The target was a DUF2288 domain-containing protein from Pseudomonadota.

Target sequence, possibly a single domain of the protein: MSESVSRETLEKAKLNQETSKIAWSELQRYFAQGVVLRVDDSLDLIDVSYQVSVDNKSAVEAWVEQGVLGAVSDEQAQSWFADDRELWAVVVRPWVLVQERVQERF

Starting nanobody, numbered sequentially rather than by an antibody scheme: QWQLVESGGGLVQAGGSLRLSCTASGRSVSSFANGWYRQTAGNEREWVAFIKTTGFLAYADSVKGRFTISRDNAKNTVYLQMNSLKPEDTAVYYCARHEADILELYFEEYWGQGTPVTVSS

The two are predicted to dock like this:
């Protein structure tokens, strides 16, 4: 079977390659701008970042209403600052999406 | 129609103090995250401090303990009190306001014209 790679698959692959672990100290200025978004561990960071990149407002609204996507709270930022927490992060300008996700690899 | 005007810059000797002001016309300072940034020739603007709508404060490591950000809602003004100034604090200082809303997929930033600060040794 010949496989045709969709544009979505290609864009998600790019987002995956651009995802990296970053210490919270590197993200504070973006938090100050209000553009850091916490992605709950129940969601796939790459899938969420793709939907933000294509301006899918209905998906974003649904996730925000469920409490699984949203701005980082002051309390959360203070906690991450205290131990300079490393987070998985991907940039979808102007947004910076972050996830704590427990590392599954050994 | 938003206008941010910085003032309070100037020449000061190392160890001295300055207070920068950022006054806005129109919408209240309490409706935005407000920040101070600085820039030296040939470099990108560096974040210095911010105050969020909630009152949450943060400072860059290079200024922590020496600089204090505050706001006065009645005067629609944000201040940066700079103490124990060092020559490395020499820069043009900009105030900025940020507004972001993920539900609207909205981000805007508003900048002042800058106020130069020179710290001589």
């Amino acid at each position: 079977m010949s496989e045709s790679v969709s544009r979505e698959t290609l864009e998600k692959a790019k987002l995956n390659q651009e995802t990296s672990k970053i210490a919270w100290s590197e993200l504070q200025r973006y938090f100050a701008q209000g553009v850091v978004l916490r992605v709950d561990d129940s969601l796939d960071l790459i899938d969420v970042s793709y939907q933000v990149s294509v301006d899918n407002k209905s998906a974003v609204e649904a996730w925000v209403e469920q409490g699984v996507l949203g701005a980082v709270s002051d309390e959360q930022a203070q906690s991450w600052f205290a131990d300079d927490r490393e987070l998985w992060a991907v940039v979808v300008r102007p947004w910076v999406l972050v996830q704590e996700r427990v590392q599954e690899r050994f | 129609q938003w206008q941010l005007v910085e003032s309070g810059g100037g020449l000061v000797q190392a160890g001295g103090s300055l207070r920068l002001s950022c006054t806005a016309s129109g919408r209240s300072v309490s409706s935005f995250a407000n920040g101070w940034y600085r820039q030296t020739a040939g470099n990108e603007r560096e974040w210095v401090a911010f105050i969020k709508t909630t009152g949450f404060l943060a400072y860059a490591d290079s200024v922590k303990g020496r600089f204090t950000i505050s706001r006065d809602n009645a005067k629609n003004t944000v201040y940066l009190q700079m103490n124990s100034l060092k020559p490395e604090d020499t820069a043009v200082y900009y105030c900025a306001r940020h507004e972001a809303d993920i539900l609207e997929l909205y981000f805007e930033e508003y900048w002042g014209q800058g106020t130069p600060v020179t710290v001589s040794s």

All structures and outcomes described here were predicted by computation, and none was measured in an experiment.

## Design 1: K52R

Lys52, in the nanobody's CDR2, lay against the target's Phe31 and formed a salt bridge with its Asp74. Swapping it for arginine was predicted to be neutral. Arg52 kept both interactions and added a hydrogen bond to the Phe31 backbone, which suggested that either positive side chain could do the job. The starting sequence remained the parent, the running best on which each new swap was made.

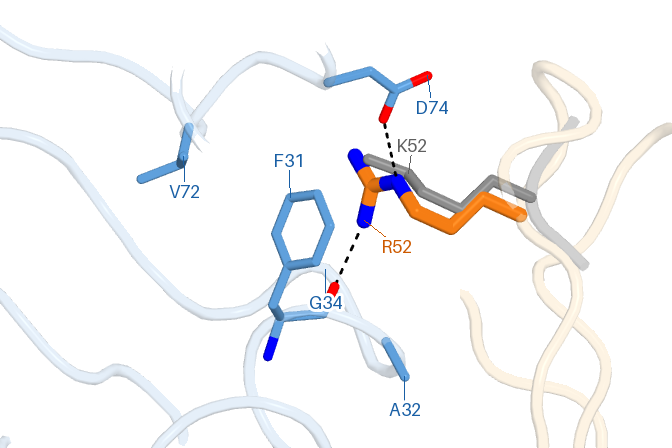
K52R near target Phe31 and Asp74, with the old side chain in gray, the new one in orange and target residues in blue. Here and below, any dashes link polar atoms that lie close in one sampled model; the description keeps to bonds found in a majority of the models.

## Design 2: A33K

Ala33 in CDR1 only grazed the target's Ala32. With lysine in its place, predicted affinity was lower. Lys33 reached target Gly34, but a long, charged side chain was probably a poor fit for a spot where it found no acidic partner.

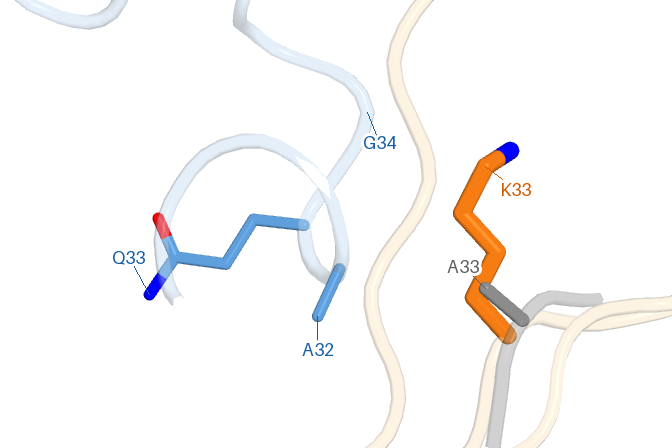
A33K beside target Ala32, Gln33 and Gly34.

## Design 3: E104S

Glu104 in CDR3 had marginal contact with the target's Lys57. A serine here was expected to leave affinity about the same. It brushed Lys57 just as lightly, so the glutamate's opposite charge had apparently contributed little.

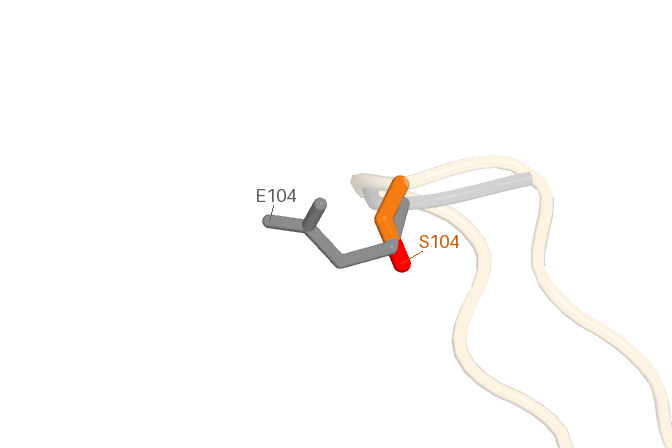
E104S, with no target residue near enough to be drawn.

## Design 4: K52L

Leucine replaced the nanobody's Lys52, the neighbor of target Phe31 and the salt-bridge partner of Asp74. This swap was predicted to weaken binding severely. The variant could not be placed reliably on the target, leaving its contacts unknown. Leucine cannot pair with an aspartate, however, so the missing charge was a likely cause.

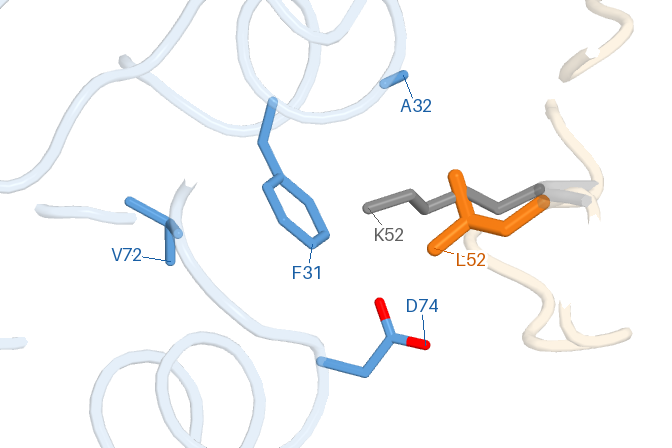
K52L overlaid on the parent's pose, near target Phe31 and Asp74.

## Design 5: Y106S

Tyr106 in CDR3 made only glancing contact with the target's Trp95. Trimming it to serine was predicted to strengthen binding, and this design became the parent. Ser106 itself still hardly reached Trp95, but the nanobody's Ile102 now met target Gly70, and its Leu105 met target Val60. Removing a bulky, little-used ring may have let the loop settle closer.

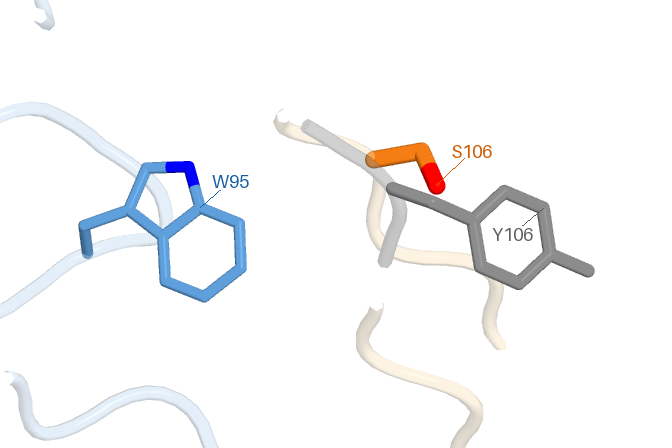
Y106S next to target Trp95.

## Design 6: F107Y

In the new parent, Phe107 of CDR3 rested on the target's Gln33, Val35 and Pro94. The predicted effect of tyrosine was positive, and the swap was carried forward. Tyr107 touched the same residues, so the contacts did not explain the gain. Its hydroxyl may have suited a partly exposed site while the ring preserved the packing.

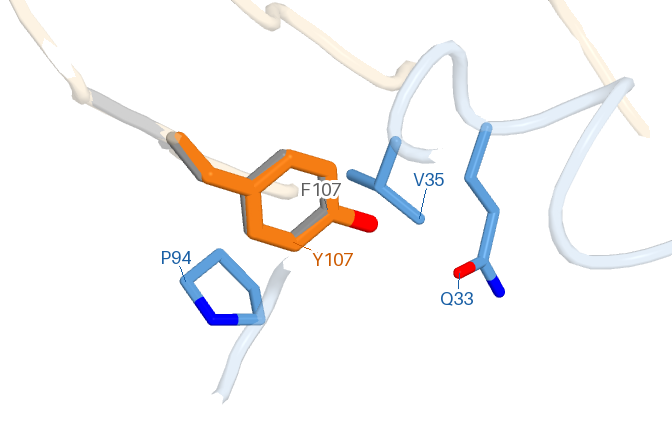
F107Y with target Gln33, Val35 and Pro94.

## Design 7: K52R

Arginine was tried on the updated parent, whose Lys52 still contacted target Phe31 and paired with Asp74. Predicted affinity was essentially unchanged, and lysine stayed. Arg52 again held those contacts and added a hydrogen bond to the Phe31 backbone, with the shared charge apparently mattering more than the extra bond.

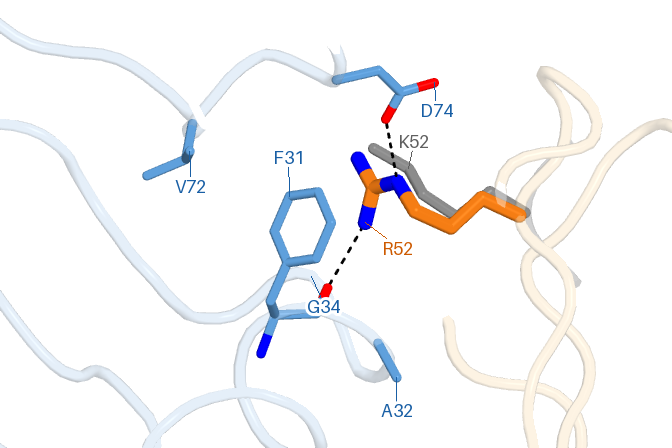
K52R among target Phe31, Ala32, Gly34, Val72 and Asp74.

## Design 8: I102S

Ile102 in CDR3 nestled into a hydrophobic patch formed by the target's Leu37, Val60, Val64, Leu69 and Gly70. Changing it to serine was expected to reduce affinity. Ser102 merely skimmed target Leu37, Val60, Ala71 and Trp95. A small polar group probably could not shield this greasy surface from water as isoleucine had.

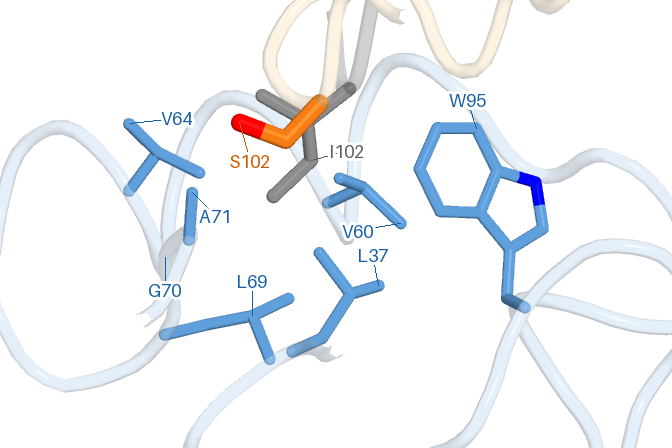
I102S with target residues including Leu37, Val60, Val64 and Leu69.

## Design 9: K52F

This design put phenylalanine in place of the nanobody's Lys52, which touched target Phe31 and paired with Asp74. The swap was predicted to be strongly deleterious. Phe52 lay against target Phe31 and Ala32, but the salt bridge was gone. The nanobody's Phe50 and Phe56 also lost contact with Phe31, and its Tyr107 with target Gln33. The ring seemed to disturb nearby packing while offering nothing to replace the charge.

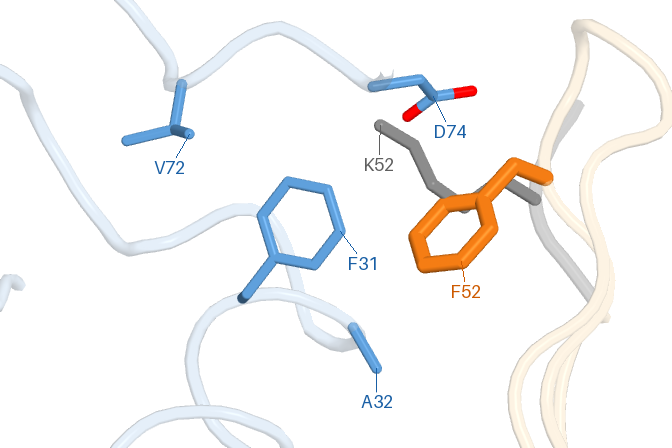
K52F near target Phe31, Ala32, Val72 and Asp74.

## Design 10: L105Y

Leu105 in CDR3 sat against the target's Asp55, Val60 and Trp95. Predicted affinity fell when it became tyrosine. Tyr105 kept Asp55 and Val60 but traded Trp95 for Lys57. Meanwhile, target Gln33 gained a hydrogen bond from the nanobody's Tyr37 and lost contact with its Tyr107. The more compact leucine probably fitted better beside Trp95.

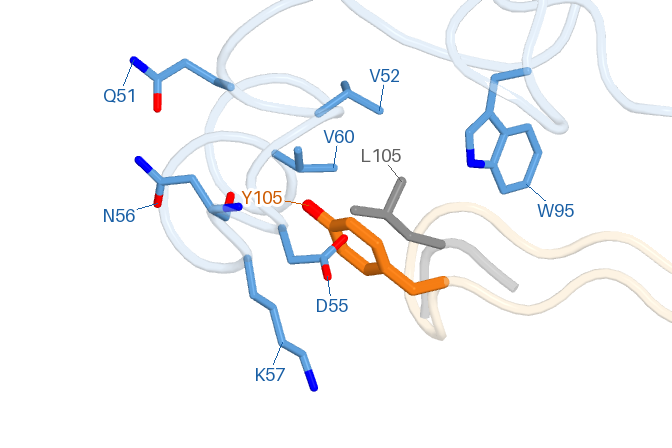
L105Y with target residues including Asp55, Lys57, Val60 and Trp95.

## Design 11: A58V

Ala58 in CDR2 scarcely reached the target's Gln28. Enlarging it to valine was expected to enhance affinity, and this design took over as the parent. Val58 made contact with target Phe31 and Ala32, plausibly filling hydrophobic space that alanine had left empty.

Other contacts shifted too. The nanobody's Phe50 left target Phe31 and picked up Arg29 and Gln33. Framework Tyr37 formed a hydrogen bond to Gln33, while the nanobody's Tyr107 lost touch with it. That same exchange had accompanied L105Y, so the valine's own packing was the likelier source of the gain.

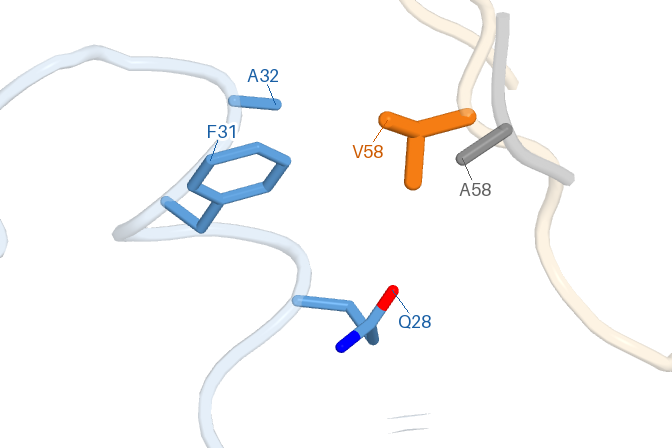
A58V beside target Gln28, Phe31 and Ala32.

## Design 12: F50Y

Phe50 in CDR2 now lay across the target's Arg29, Ala32 and Gln33. A swap to tyrosine was predicted to weaken binding. Tyr50 retained those contacts and even formed a hydrogen bond to Gln33, but framework Trp47 came away from target Gln28. Making room for the hydroxyl may have cost more than the new bond returned.

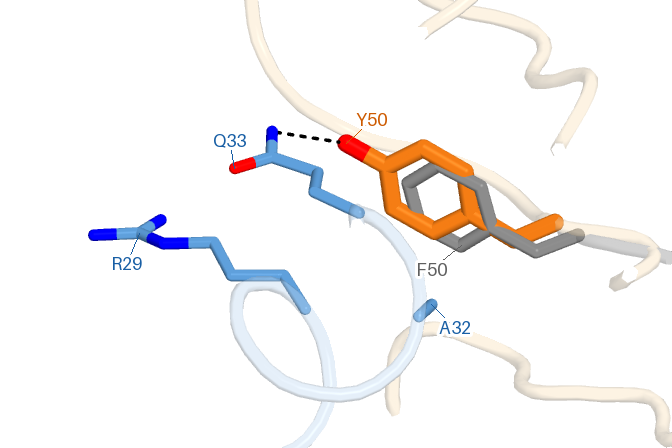
F50Y with target Arg29, Ala32 and Gln33.

## Design 13: K52R

With Val58 in place, the nanobody's Lys52 touched target Phe31 and Ala32 and still bridged to Asp74. Arginine was once more predicted to be neutral and was not adopted. It preserved these contacts and made its usual hydrogen bond to the Phe31 backbone, supporting the idea that pairing with Asp74 was the main requirement.

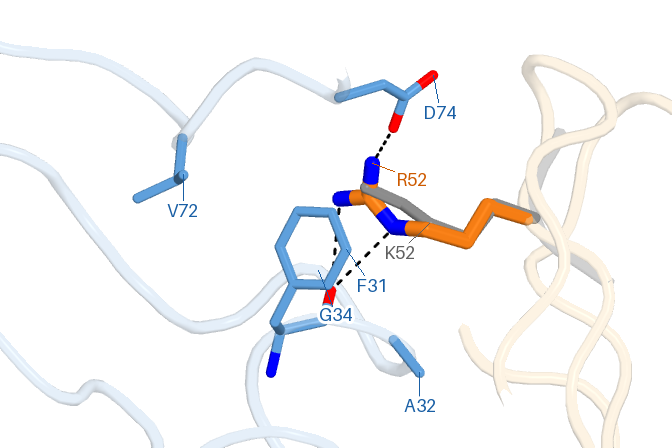
K52R with target residues including Phe31, Ala32 and Asp74.

## Design 14: T54S

Thr54 in CDR2 formed a hydrogen bond with the target's Asp74. Serine made no appreciable difference to predicted affinity, so the parent kept threonine. Ser54 made the same bond, implying that the hydroxyl mattered and threonine's methyl group was dispensable.

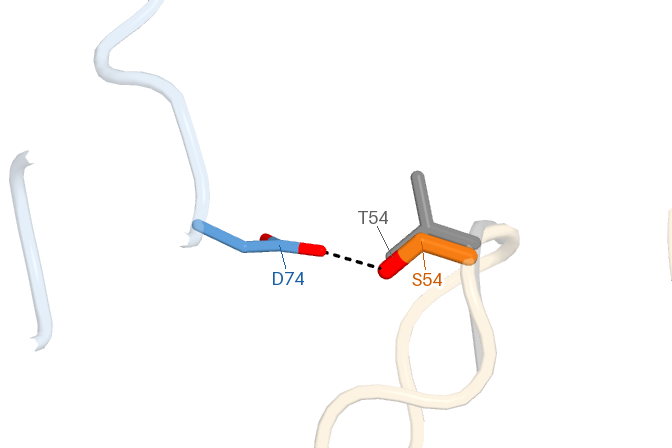
T54S next to target Asp74.

## Design 15: T54I

The nanobody's Thr54, hydrogen-bonded to target Asp74, was next changed to isoleucine. Predicted affinity was far lower. Ile54 found no consistent contact with the target. The nanobody's Trp47, Phe56 and Val58 lost target Gln28, Gln78 and Ala32, respectively, although its Leu105 gained target Lys57. Putting a larger, nonpolar group where a hydroxyl had met the aspartate probably unsettled this side of the interface.

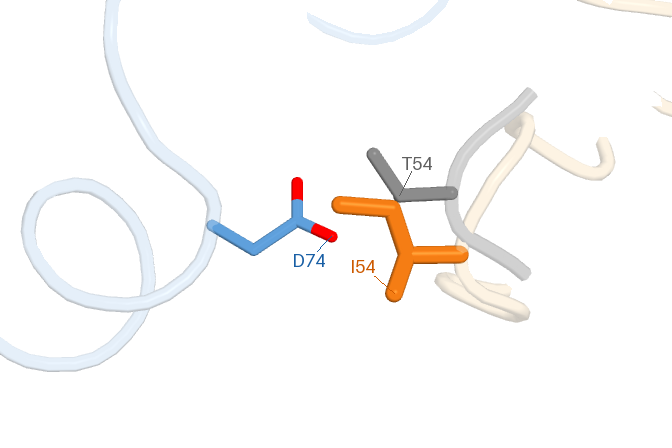
T54I next to target Asp74.

## Design 16: F56H

Phe56 in CDR2 leaned on the target's Phe31, Asp74 and Gln78. For histidine, the predicted effect was negative. His56 stayed with Phe31 and Asp74 but no longer reached Gln78. The nanobody's Lys52 also lost its salt bridge to Asp74, bonding to the Phe31 backbone instead. The smaller ring may have covered less surface and given the lysine less support.

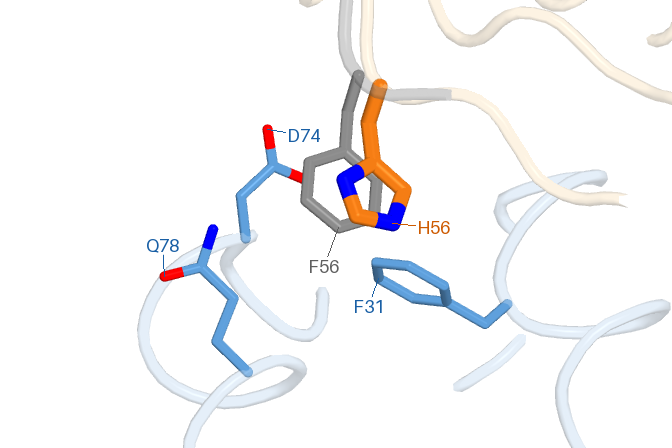
F56H with target Phe31, Asp74 and Gln78.

## Design 17: Y107D

Tyr107 in CDR3 covered the target's Val35 and Pro94. Replacing it with aspartate was expected to reduce affinity sharply. Asp107 still touched both, and the only contact lost was between the nanobody's Phe50 and target Arg29. That hardly accounted for so large a drop. More likely, a charged group was costly against a nonpolar surface that had accepted either aromatic ring.

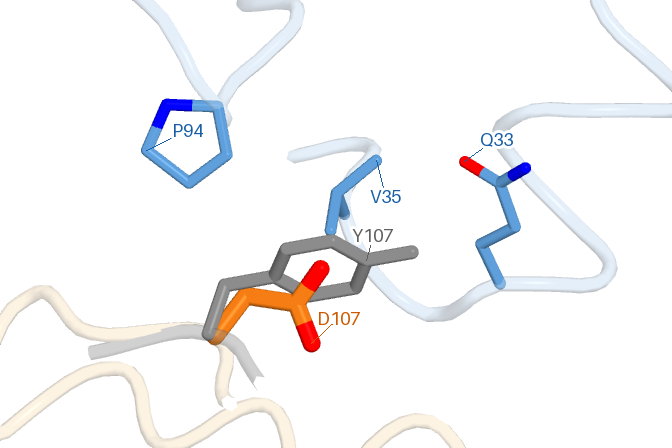
Y107D near target Gln33, Val35 and Pro94.

## Design 18: F56Y

Tyrosine took the place of the nanobody's Phe56, which contacted target Phe31, Asp74 and Gln78. The swap was predicted to be neutral, and the parent stood. Tyr56 kept all of these contacts, suggesting that a six-membered aromatic ring served equally well with or without a hydroxyl.

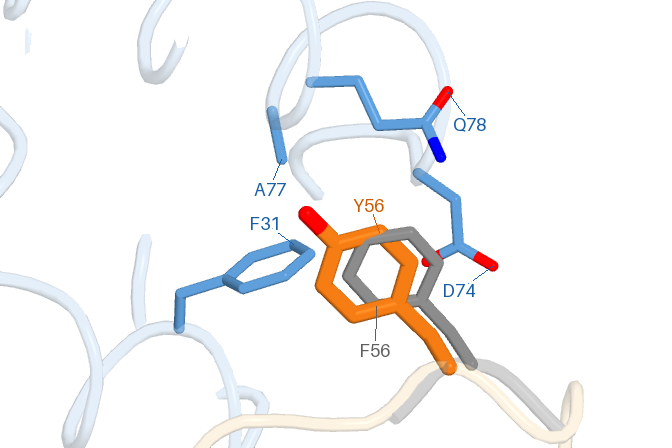
F56Y with target Phe31, Asp74, Ala77 and Gln78.

## The best design

The best design overall was design 11, which carried Y106S+F107Y+A58V. Its predicted affinity was far higher than that of the starting nanobody, and its interface was modelled with confidence.

Final sequence: QWQLVESGGGLVQAGGSLRLSCTASGRSVSSFANGWYRQTAGNEREWVAFIKTTGFLVYADSVKGRFTISRDNAKNTVYLQMNSLKPEDTAVYYCARHEADILELSYEEYWGQGTPVTVSS

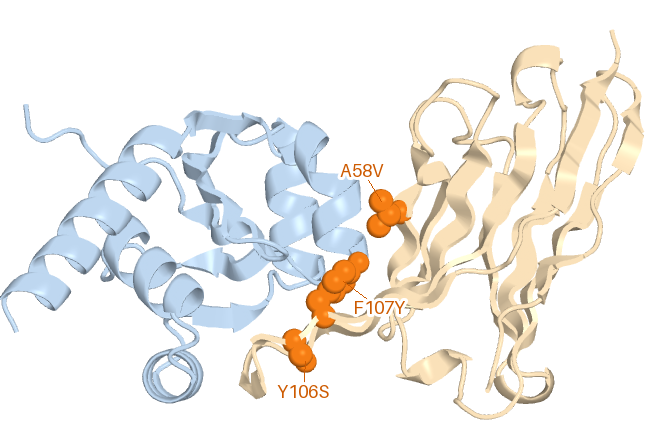
The whole final complex, with the target in pale blue, the nanobody in pale orange and the side chains changed by Y106S+F107Y+A58V as orange spheres.

## What this target wants from a binder

Around the target's Asp74, the predictions favored a positive charge at nanobody position 52, lysine or arginine, and a small hydroxyl side chain at 54, threonine or serine. Hydrophobic replacements at either position were among the most damaging swaps. On and around target Phe31 and Ala32, they favored close packing from the nanobody: phenylalanine or tyrosine over histidine at 56, valine over alanine at 58, and phenylalanine over tyrosine at 50. Alanine was preferred to lysine at nanobody position 33.

In CDR3, the predictions favored isoleucine over serine at 102, on the patch around target Leu37, Val60 and Val64, and leucine over tyrosine at 105. Against target Val35 and Pro94, nanobody position 107 did best with tyrosine and far worse with aspartate. At the loop's fringe, serine was preferred to tyrosine at 106 and matched glutamate at 104. The nanobody's Tyr37, Trp47, His98, Ala100 and Leu103 also contacted the target, but were never varied.

Overall, the predictions favored keeping Asp74 paired and covering the nonpolar patches with side chains of the right size. They disfavored putting charged or small polar groups on those patches, and an extra hydrogen bond was no guarantee of higher predicted affinity.